# Nanobody mutations at a helical site on a Verrucomicrobiota protein

A methionine projects from a helix in the middle of this binding site, offering a flexible, nonpolar side chain between an arginine and a glutamate. The target is an unannotated protein from Verrucomicrobiota, possibly a single domain of it, and the binder is a nanobody (VHH). All structures and binding effects here are computational predictions, with no experimental measurement behind them.

Target sequence: MFQVNFSEQSMHELNQLDTRSQMLLVEVVSSLTQDQLDHPNDELGRFQRNGKTYYRVRAGEFRIYFEQDKDGLFAHYILHKNTLSDFIFRFKLPVNEEFMAEQHDSFWKYLETIRHKEDETE

Starting nanobody: QWQLVESGGGLVQAGGSLRLSCTASGFTVSSYTMGWYRQTAGNEREWVAFILTGGNIIYADSVKGRFTISRDNAKNTVYLQMNSLKPEDTAVYYCAAADLAEDRVSWGQGTPVTVSS

Here is the predicted structure of the unmutated complex.
Amino acid sequence: MFQVNFSEQSMHELNQLDTRSQMLLVEVVSSLTQDQLDHPNDELGRFQRNGKTYYRVRAGEFRIYFEQDKDGLFAHYILHKNTLSDFIFRFKLPVNEEFMAEQHDSFWKYLETIRHKEDETE
Amino acid sequence: QWQLVESGGGLVQAGGSLRLSCTASGFTVSSYTMGWYRQTAGNEREWVAFILTGGNIIYADSVKGRFTISRDNAKNTVYLQMNSLKPEDTAVYYCAAADLAEDRVSWGQGTPVTVSS
């Protein structure tokens, strides 16, 4: 069982969710095992970005993007599946979207654009 | 029927401590995700701390290092030890339990906490 920490971004995203979704997400990511991280599947994807290993786990309609470090798991983003669908539509990506989206640097840049824009509208 | 009853709230000076209790009936606290939430007037409830089925604990940044969540399975009770209290901790505190299989959250009635300057 891993200690789980949240970035400022993912903490903000968690705070915007309803109680059920908050409790589901924290239970899902905290219950992950090393064996699961070593054997990815449809629910728990593994991918490389800039020489580092990242993971995505599905929790209901949400996706949690995280890495493993010496202190446990560190969650970077919590995204609704519709955010992925919006990216795929805008960038005209083929079917099997999550794997393809996660391989593109433009996906990560898109996420930075959403975060920056949200902060400015307040 | 699931019931949660909070207790231990009250008036305390800034810098002081309180311990909140949440006693459950109708289910075993160790079998479900439990959490403390708080609500100030005119705002939505915000999470404070979670204690997960496996025993992992997660705190909101605003309370990390000051609050401690724990549970006593023999008393079927979850606690929130609140230390170094600040006026911004003033809220009604609620205990919550998640039945994720039934897609349901159960709440207590709340216990008010007032931290005076």

Residues are numbered sequentially along each chain, without an antibody numbering scheme. The methionine is target M23, flanked by R20 and E27. Each trial makes a mutation in the template, the best design so far, and is judged against it.

## Trial 1: A98G

With A98G in CDR3, the modelled interface improves. Alanine rests against target M23, whereas glycine only grazes it. The contacts do not explain why losing a methyl group helps, though glycine's backbone freedom may let the loop settle differently. G98 enters the template.

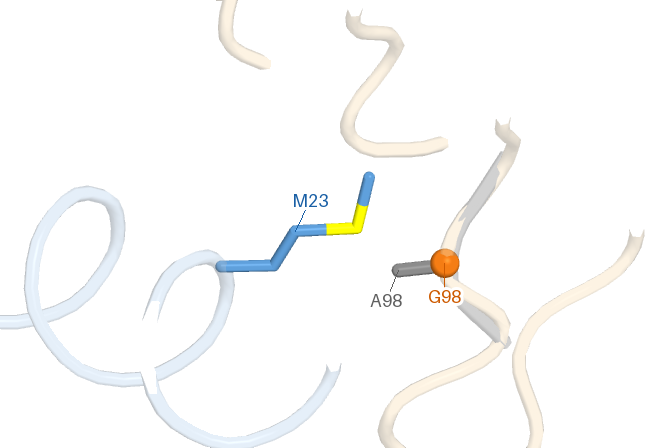
A98G beside target M23, with the old side chain in gray, the new residue in orange and the target in blue. Only one of the repeated predictions is pictured each time, with dashes for its possible hydrogen bonds; some don't hold up in repeat predictions, and the text doesn't count them.

## Trial 2: L52N

L52N in CDR2 is predicted to impair binding. Leucine lies against target V26 and E27. Asparagine contacts V26 and S30 and hydrogen-bonds to both, but binder T53 loses its backbone hydrogen bond to target E27. The new bonds probably do not repay the cost of placing a polar amide against valine, and the template keeps leucine.

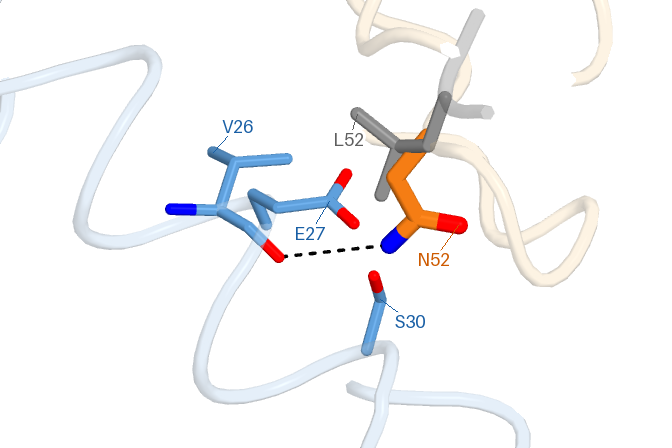
L52N with target V26, E27 and S30.

## Trial 3: T33R

T33R in CDR1 ranks far lower than the template. Threonine both touches target M23 and hydrogen-bonds to E27, while the arginine variant cannot be placed reliably on the target. A positive charge near glutamate might seem attractive, but the long side chain probably does not fit where the short threonine does.

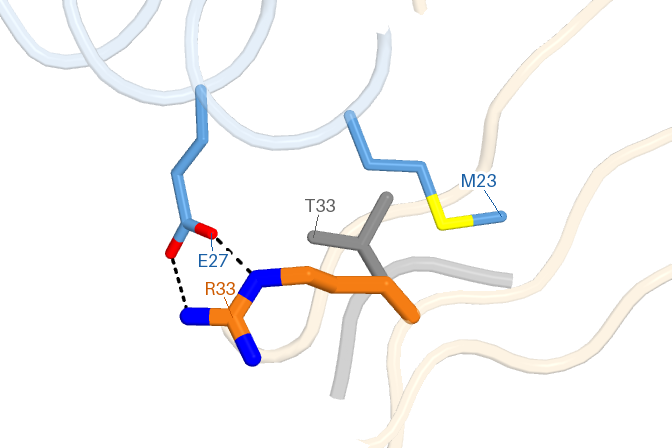
T33R with target M23 and E27.

## Trial 4: A96W

The predicted effect of A96W, at the base of CDR3, is strongly negative. In the template, alanine only brushes target M23, and with tryptophan no dependable bound arrangement emerges. Light contact need not mean spare room, and the large indole ring likely crowds this part of the interface.

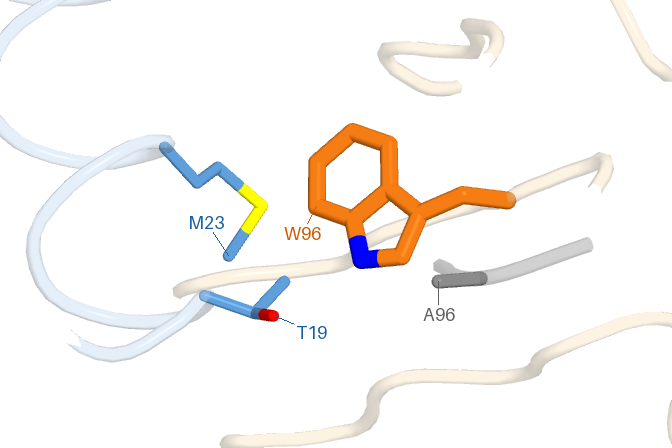
A96W near target T19 and M23.

## Trial 5: L52E

L52E is predicted to destabilize the complex severely. Leucine covers target V26 and E27, but the glutamate variant has no trustworthy binding geometry. A plausible cause is that its carboxylate would have to shed water beside the valine while also facing the like charge of E27.

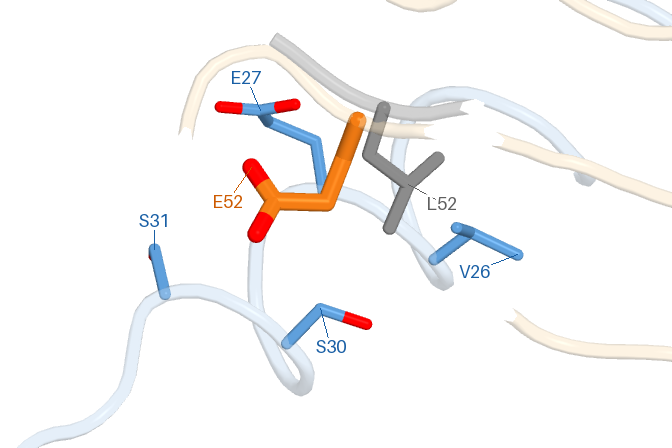
L52E with target V26, E27, S30 and S31.

## Trial 6: N56R

The modelled interface deteriorates with N56R in CDR2. Like asparagine, arginine touches target M1 and hydrogen-bonds to the F2 backbone, and it adds packing against F2. Elsewhere, binder K64 gains a hydrogen bond to target N5, while binder T53 stops packing against E27. The longer side chain may shift CDR2 unfavorably despite these gains.

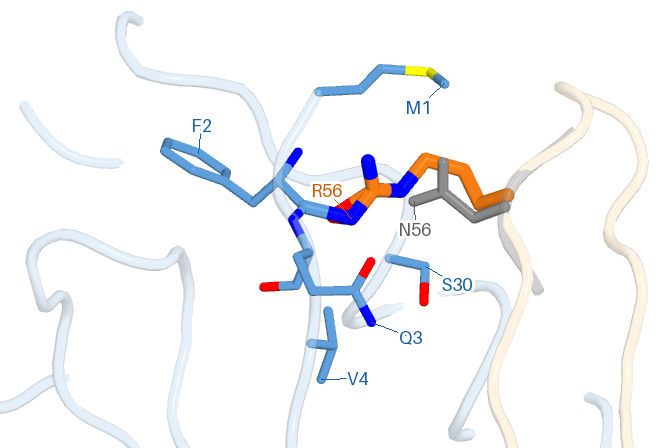
N56R among target M1, F2, Q3, V4 and S30.

## Trial 7: F50V

F50V in CDR2 is predicted to impair binding greatly. Phenylalanine spans target M23 and V26, and the valine variant yields no convincing complex. Valine is also hydrophobic, but it is probably too short to cover this nonpolar stretch of helix.

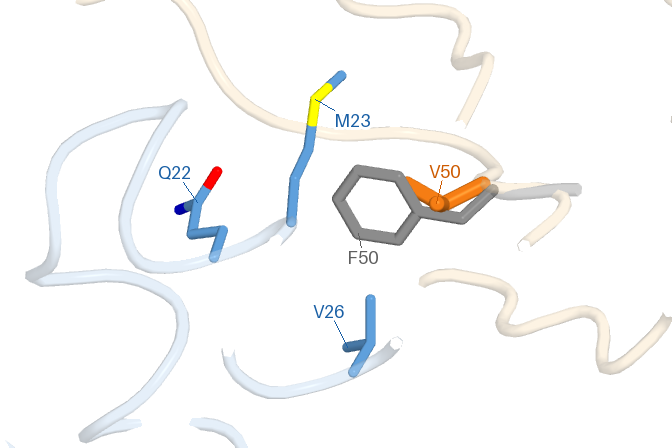
F50V laid onto the earlier design's pose, with target Q22, M23 and V26.

## Trial 8: A97W

A97W in CDR3 ranks lower. Alanine has marginal contact with target M23, and tryptophan makes no lasting contact with the target, although binder V105 now reaches M23. The added bulk may disturb the nanobody's own loop while offering the target nothing directly.

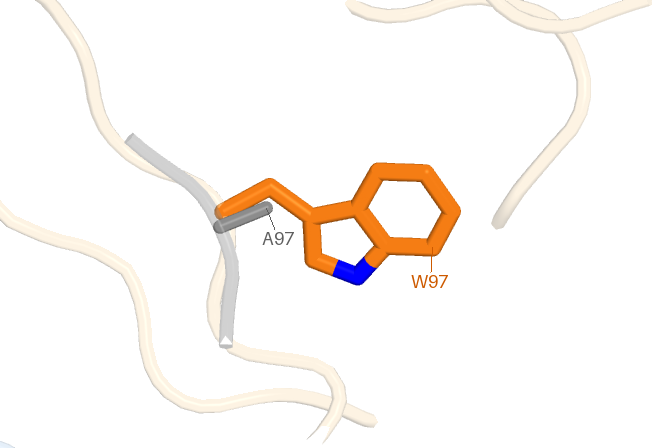
A97W, with no target residue close enough to be drawn.

## Trial 9: L52V

L52V is predicted to stabilize the complex. Valine preserves leucine's contacts with target V26 and E27 and also meets S30. Its compact, branched shape seems to sit better against the helix, while avoiding the polarity of asparagine and the charge of glutamate. V52 joins G98 in the template.

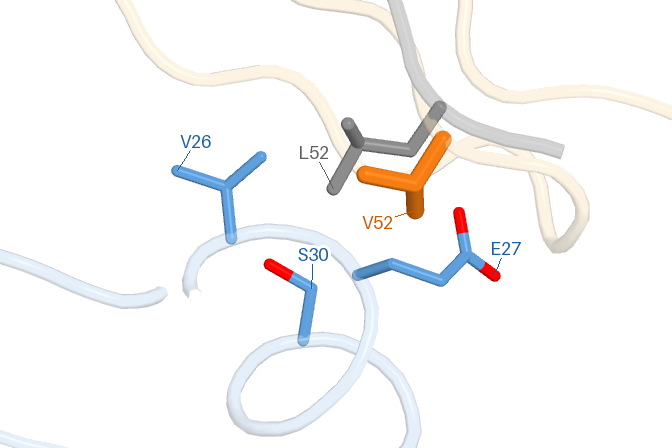
L52V with target V26, E27 and S30.

## Trial 10: N56Q

N56Q leaves the ranking essentially unchanged. In the current template, asparagine touches target M1 and S30 and hydrogen-bonds to the backbones of F2 and S30. Glutamine retains only the S30 interactions, which suggests that the bond to F2 is dispensable. With no clear gain, N56 stays.

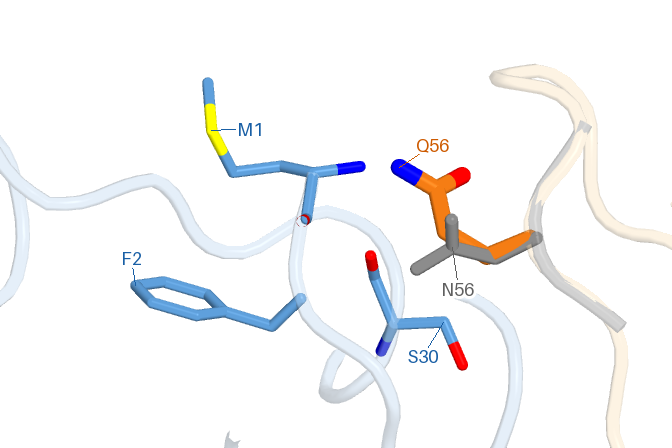
N56Q with target M1, F2 and S30.

## Trial 11: D103Q

The predicted effect of D103Q in CDR3 is neutral. Aspartate forms a salt bridge with target R20, whereas glutamine lies against that arginine without pairing charges. The bridge may add little net stability, as is common where water competes for charged groups. The template retains D103.

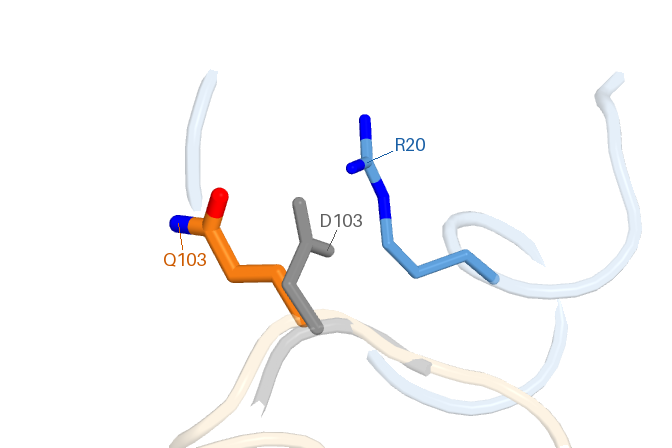
D103Q beside target R20.

## Trial 12: A96M

With A96M, the modelled interface deteriorates sharply. Alanine's faint contact with target M23 gives way to a faint one with T19, and binder F50 loses its packing against M23. Together with A96W, this suggests that even a flexible large side chain here disrupts the fit around the target methionine.

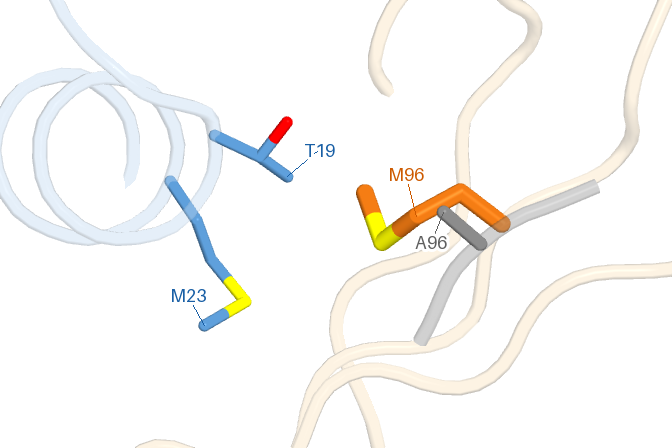
A96M near target T19 and M23.

## Trial 13: I57T

I57T in CDR2 ranks about level with the template and is not carried forward. Isoleucine just skims target Q3, and threonine has no persistent target contact. Binder L100 also loses contact with target E27, at no evident cost. Position 57 appears peripheral to the interface.

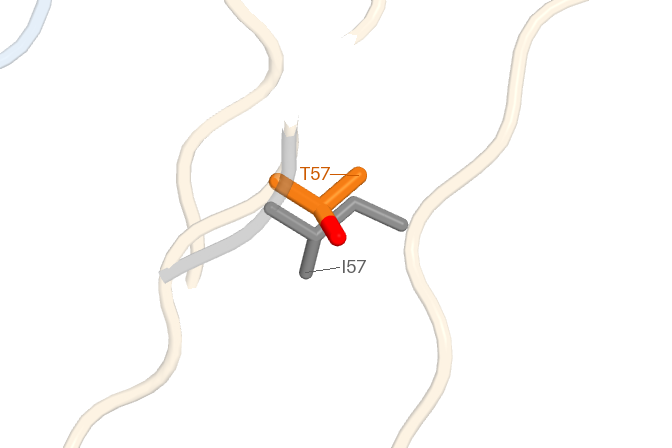
I57T, with no target residue near enough to show.

## Trial 14: N56H

N56H is predicted to destabilize the complex. Histidine keeps the contacts with target M1 and S30 and the hydrogen bond to the F2 backbone, but loses the bond to the S30 backbone. Glutamine keeps that bond and holds its rank, so an amide may suit this spot better than a rigid ring.

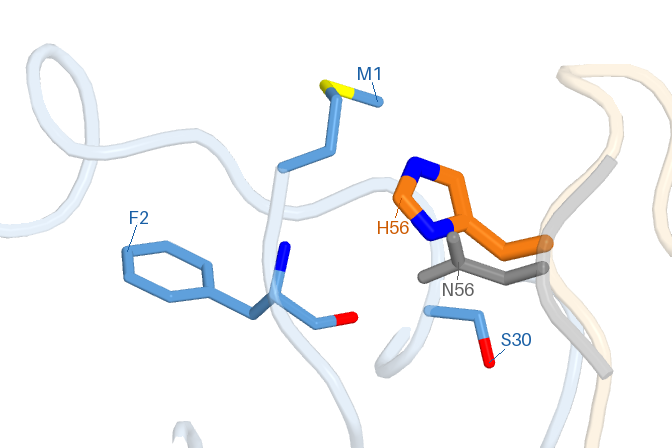
N56H with target M1, F2 and S30.

## Trial 15: N56Y

For N56Y, the predicted effect is negative. Tyrosine spreads across target M1, Q3, V4, V26 and S30 and hydrogen-bonds to the V4 backbone. However, asparagine's bonds to F2 and S30 disappear, and binder V52 parts from S30. The broader footprint apparently fails to make up for the altered fit of CDR2.

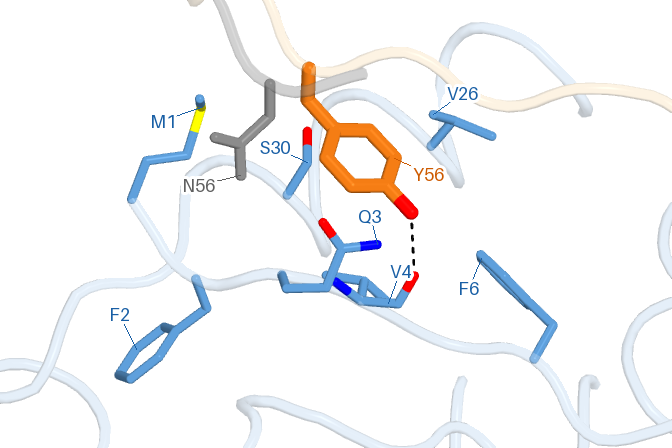
N56Y among target M1, F2, Q3, V4, F6, V26 and S30.

## Trial 16: G98L

G98L makes no appreciable difference to predicted binding. Where glycine scarcely reaches target M23, leucine rests on M23 and L24. Binder A96 also gains packing against M23, but binder L100 loses its contacts with M23 and E27. These changes may cancel, and leucine's tolerance argues against simple crowding as the reason glycine outranks alanine. G98 remains.

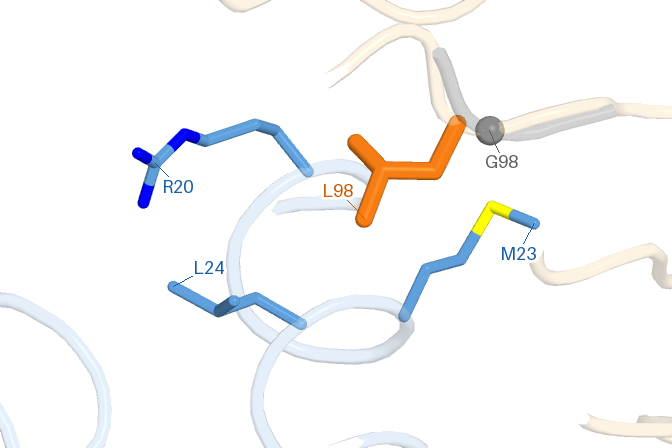
G98L with target R20, M23 and L24.

## Trial 17: Y59N

The modelled interface neither improves nor deteriorates with Y59N in CDR2. Tyrosine makes only glancing contact with target M11, and asparagine has no consistent partner on the target. The ring seems to contribute little, and the template is unchanged.

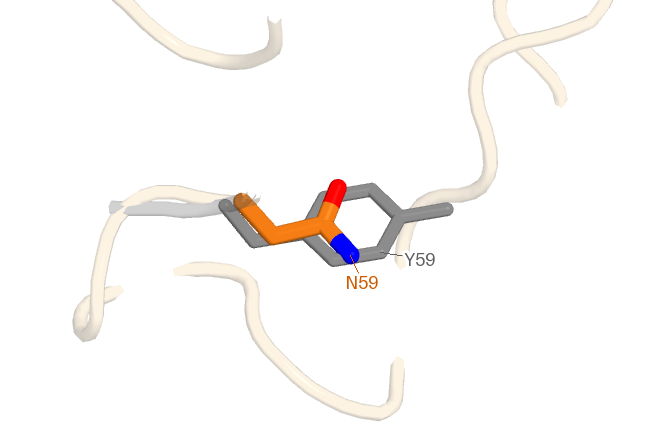
Y59N, with no target residue within drawing range.

## Trial 18: I57N

I57N ranks about the same as the template, which keeps isoleucine. Both side chains merely brush target Q3. As with threonine, a polar replacement is tolerated, probably because so little of this position meets the target.

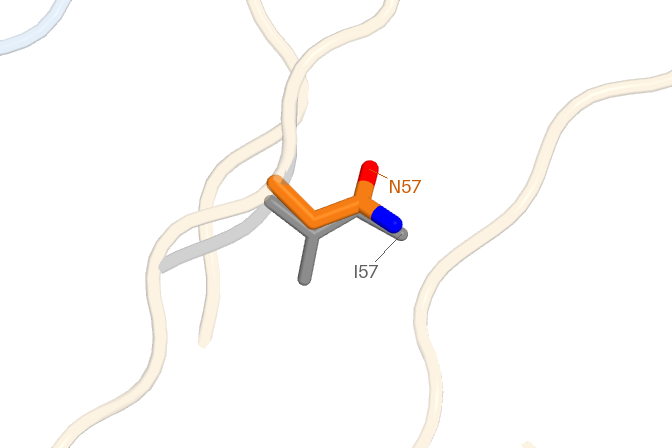
I57N, with no target residue close enough to appear.

## Trial 19: F50H

F50H is predicted to impair binding. Histidine contacts target M23 and V26 just as phenylalanine does, so the contacts alone do not account for the drop. Its smaller, more polar ring is likely a poorer match for these nonpolar residues. The penalty is milder than with valine, consistent with a ring preserving some of the coverage.

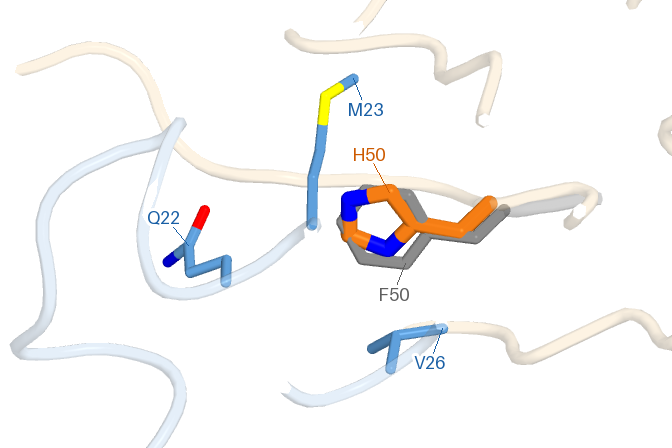
F50H with target Q22, M23 and V26.

## The final design

The best design overall carries A98G+L52V. It ranks far higher than the start, and its interface is predicted with confidence.

Final nanobody: QWQLVESGGGLVQAGGSLRLSCTASGFTVSSYTMGWYRQTAGNEREWVAFIVTGGNIIYADSVKGRFTISRDNAKNTVYLQMNSLKPEDTAVYYCAAGDLAEDRVSWGQGTPVTVSS

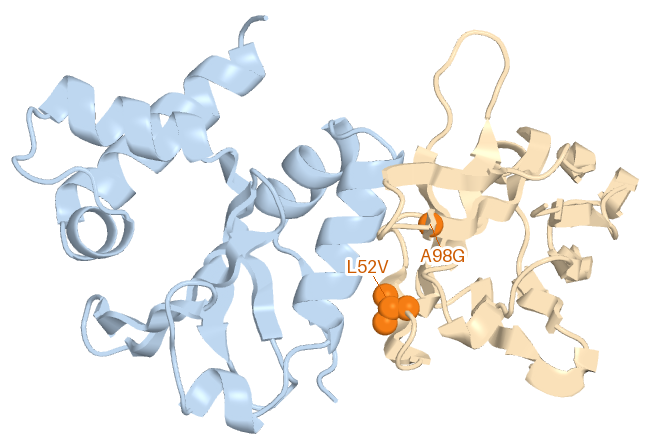
The final complex, with the target in pale blue, the nanobody in pale orange and the A98G+L52V positions as orange spheres.

## What this target wants from a binder

The predictions favor close, largely nonpolar coverage of target M23 and V26, with hydrogen bonds alongside. On the binder, that means a hydrophobic aromatic ring at position 50, a compact nonpolar side chain at 52, and a short residue such as threonine at 33 to bond with target E27. An amide suits position 56, next to the target S30 backbone. In CDR3, position 96 is best kept small, and alanine outranks tryptophan at 97. Glycine is favored over alanine at 98, although leucine does about as well as glycine.

Other modelled contacts are untested by mutation. Binder T53 hydrogen-bonds to target E27, binder I58 meets F6 and V26, and binder L100 covers M23, L24 and E27. The nanobody's Y37, V105 and W107 gather around target T19, while its W47 lies against M11 and L14 and bonds to N15.

Binder positions 57, 59 and 103 tolerate the uncharged polar replacements tried. The predictions disfavor bulk at 96 and 97, arginine at 33, a polar or acidic residue at 52, a smaller or more polar one at 50, and arginine or a ring at 56, even when the replacement touches more of the target.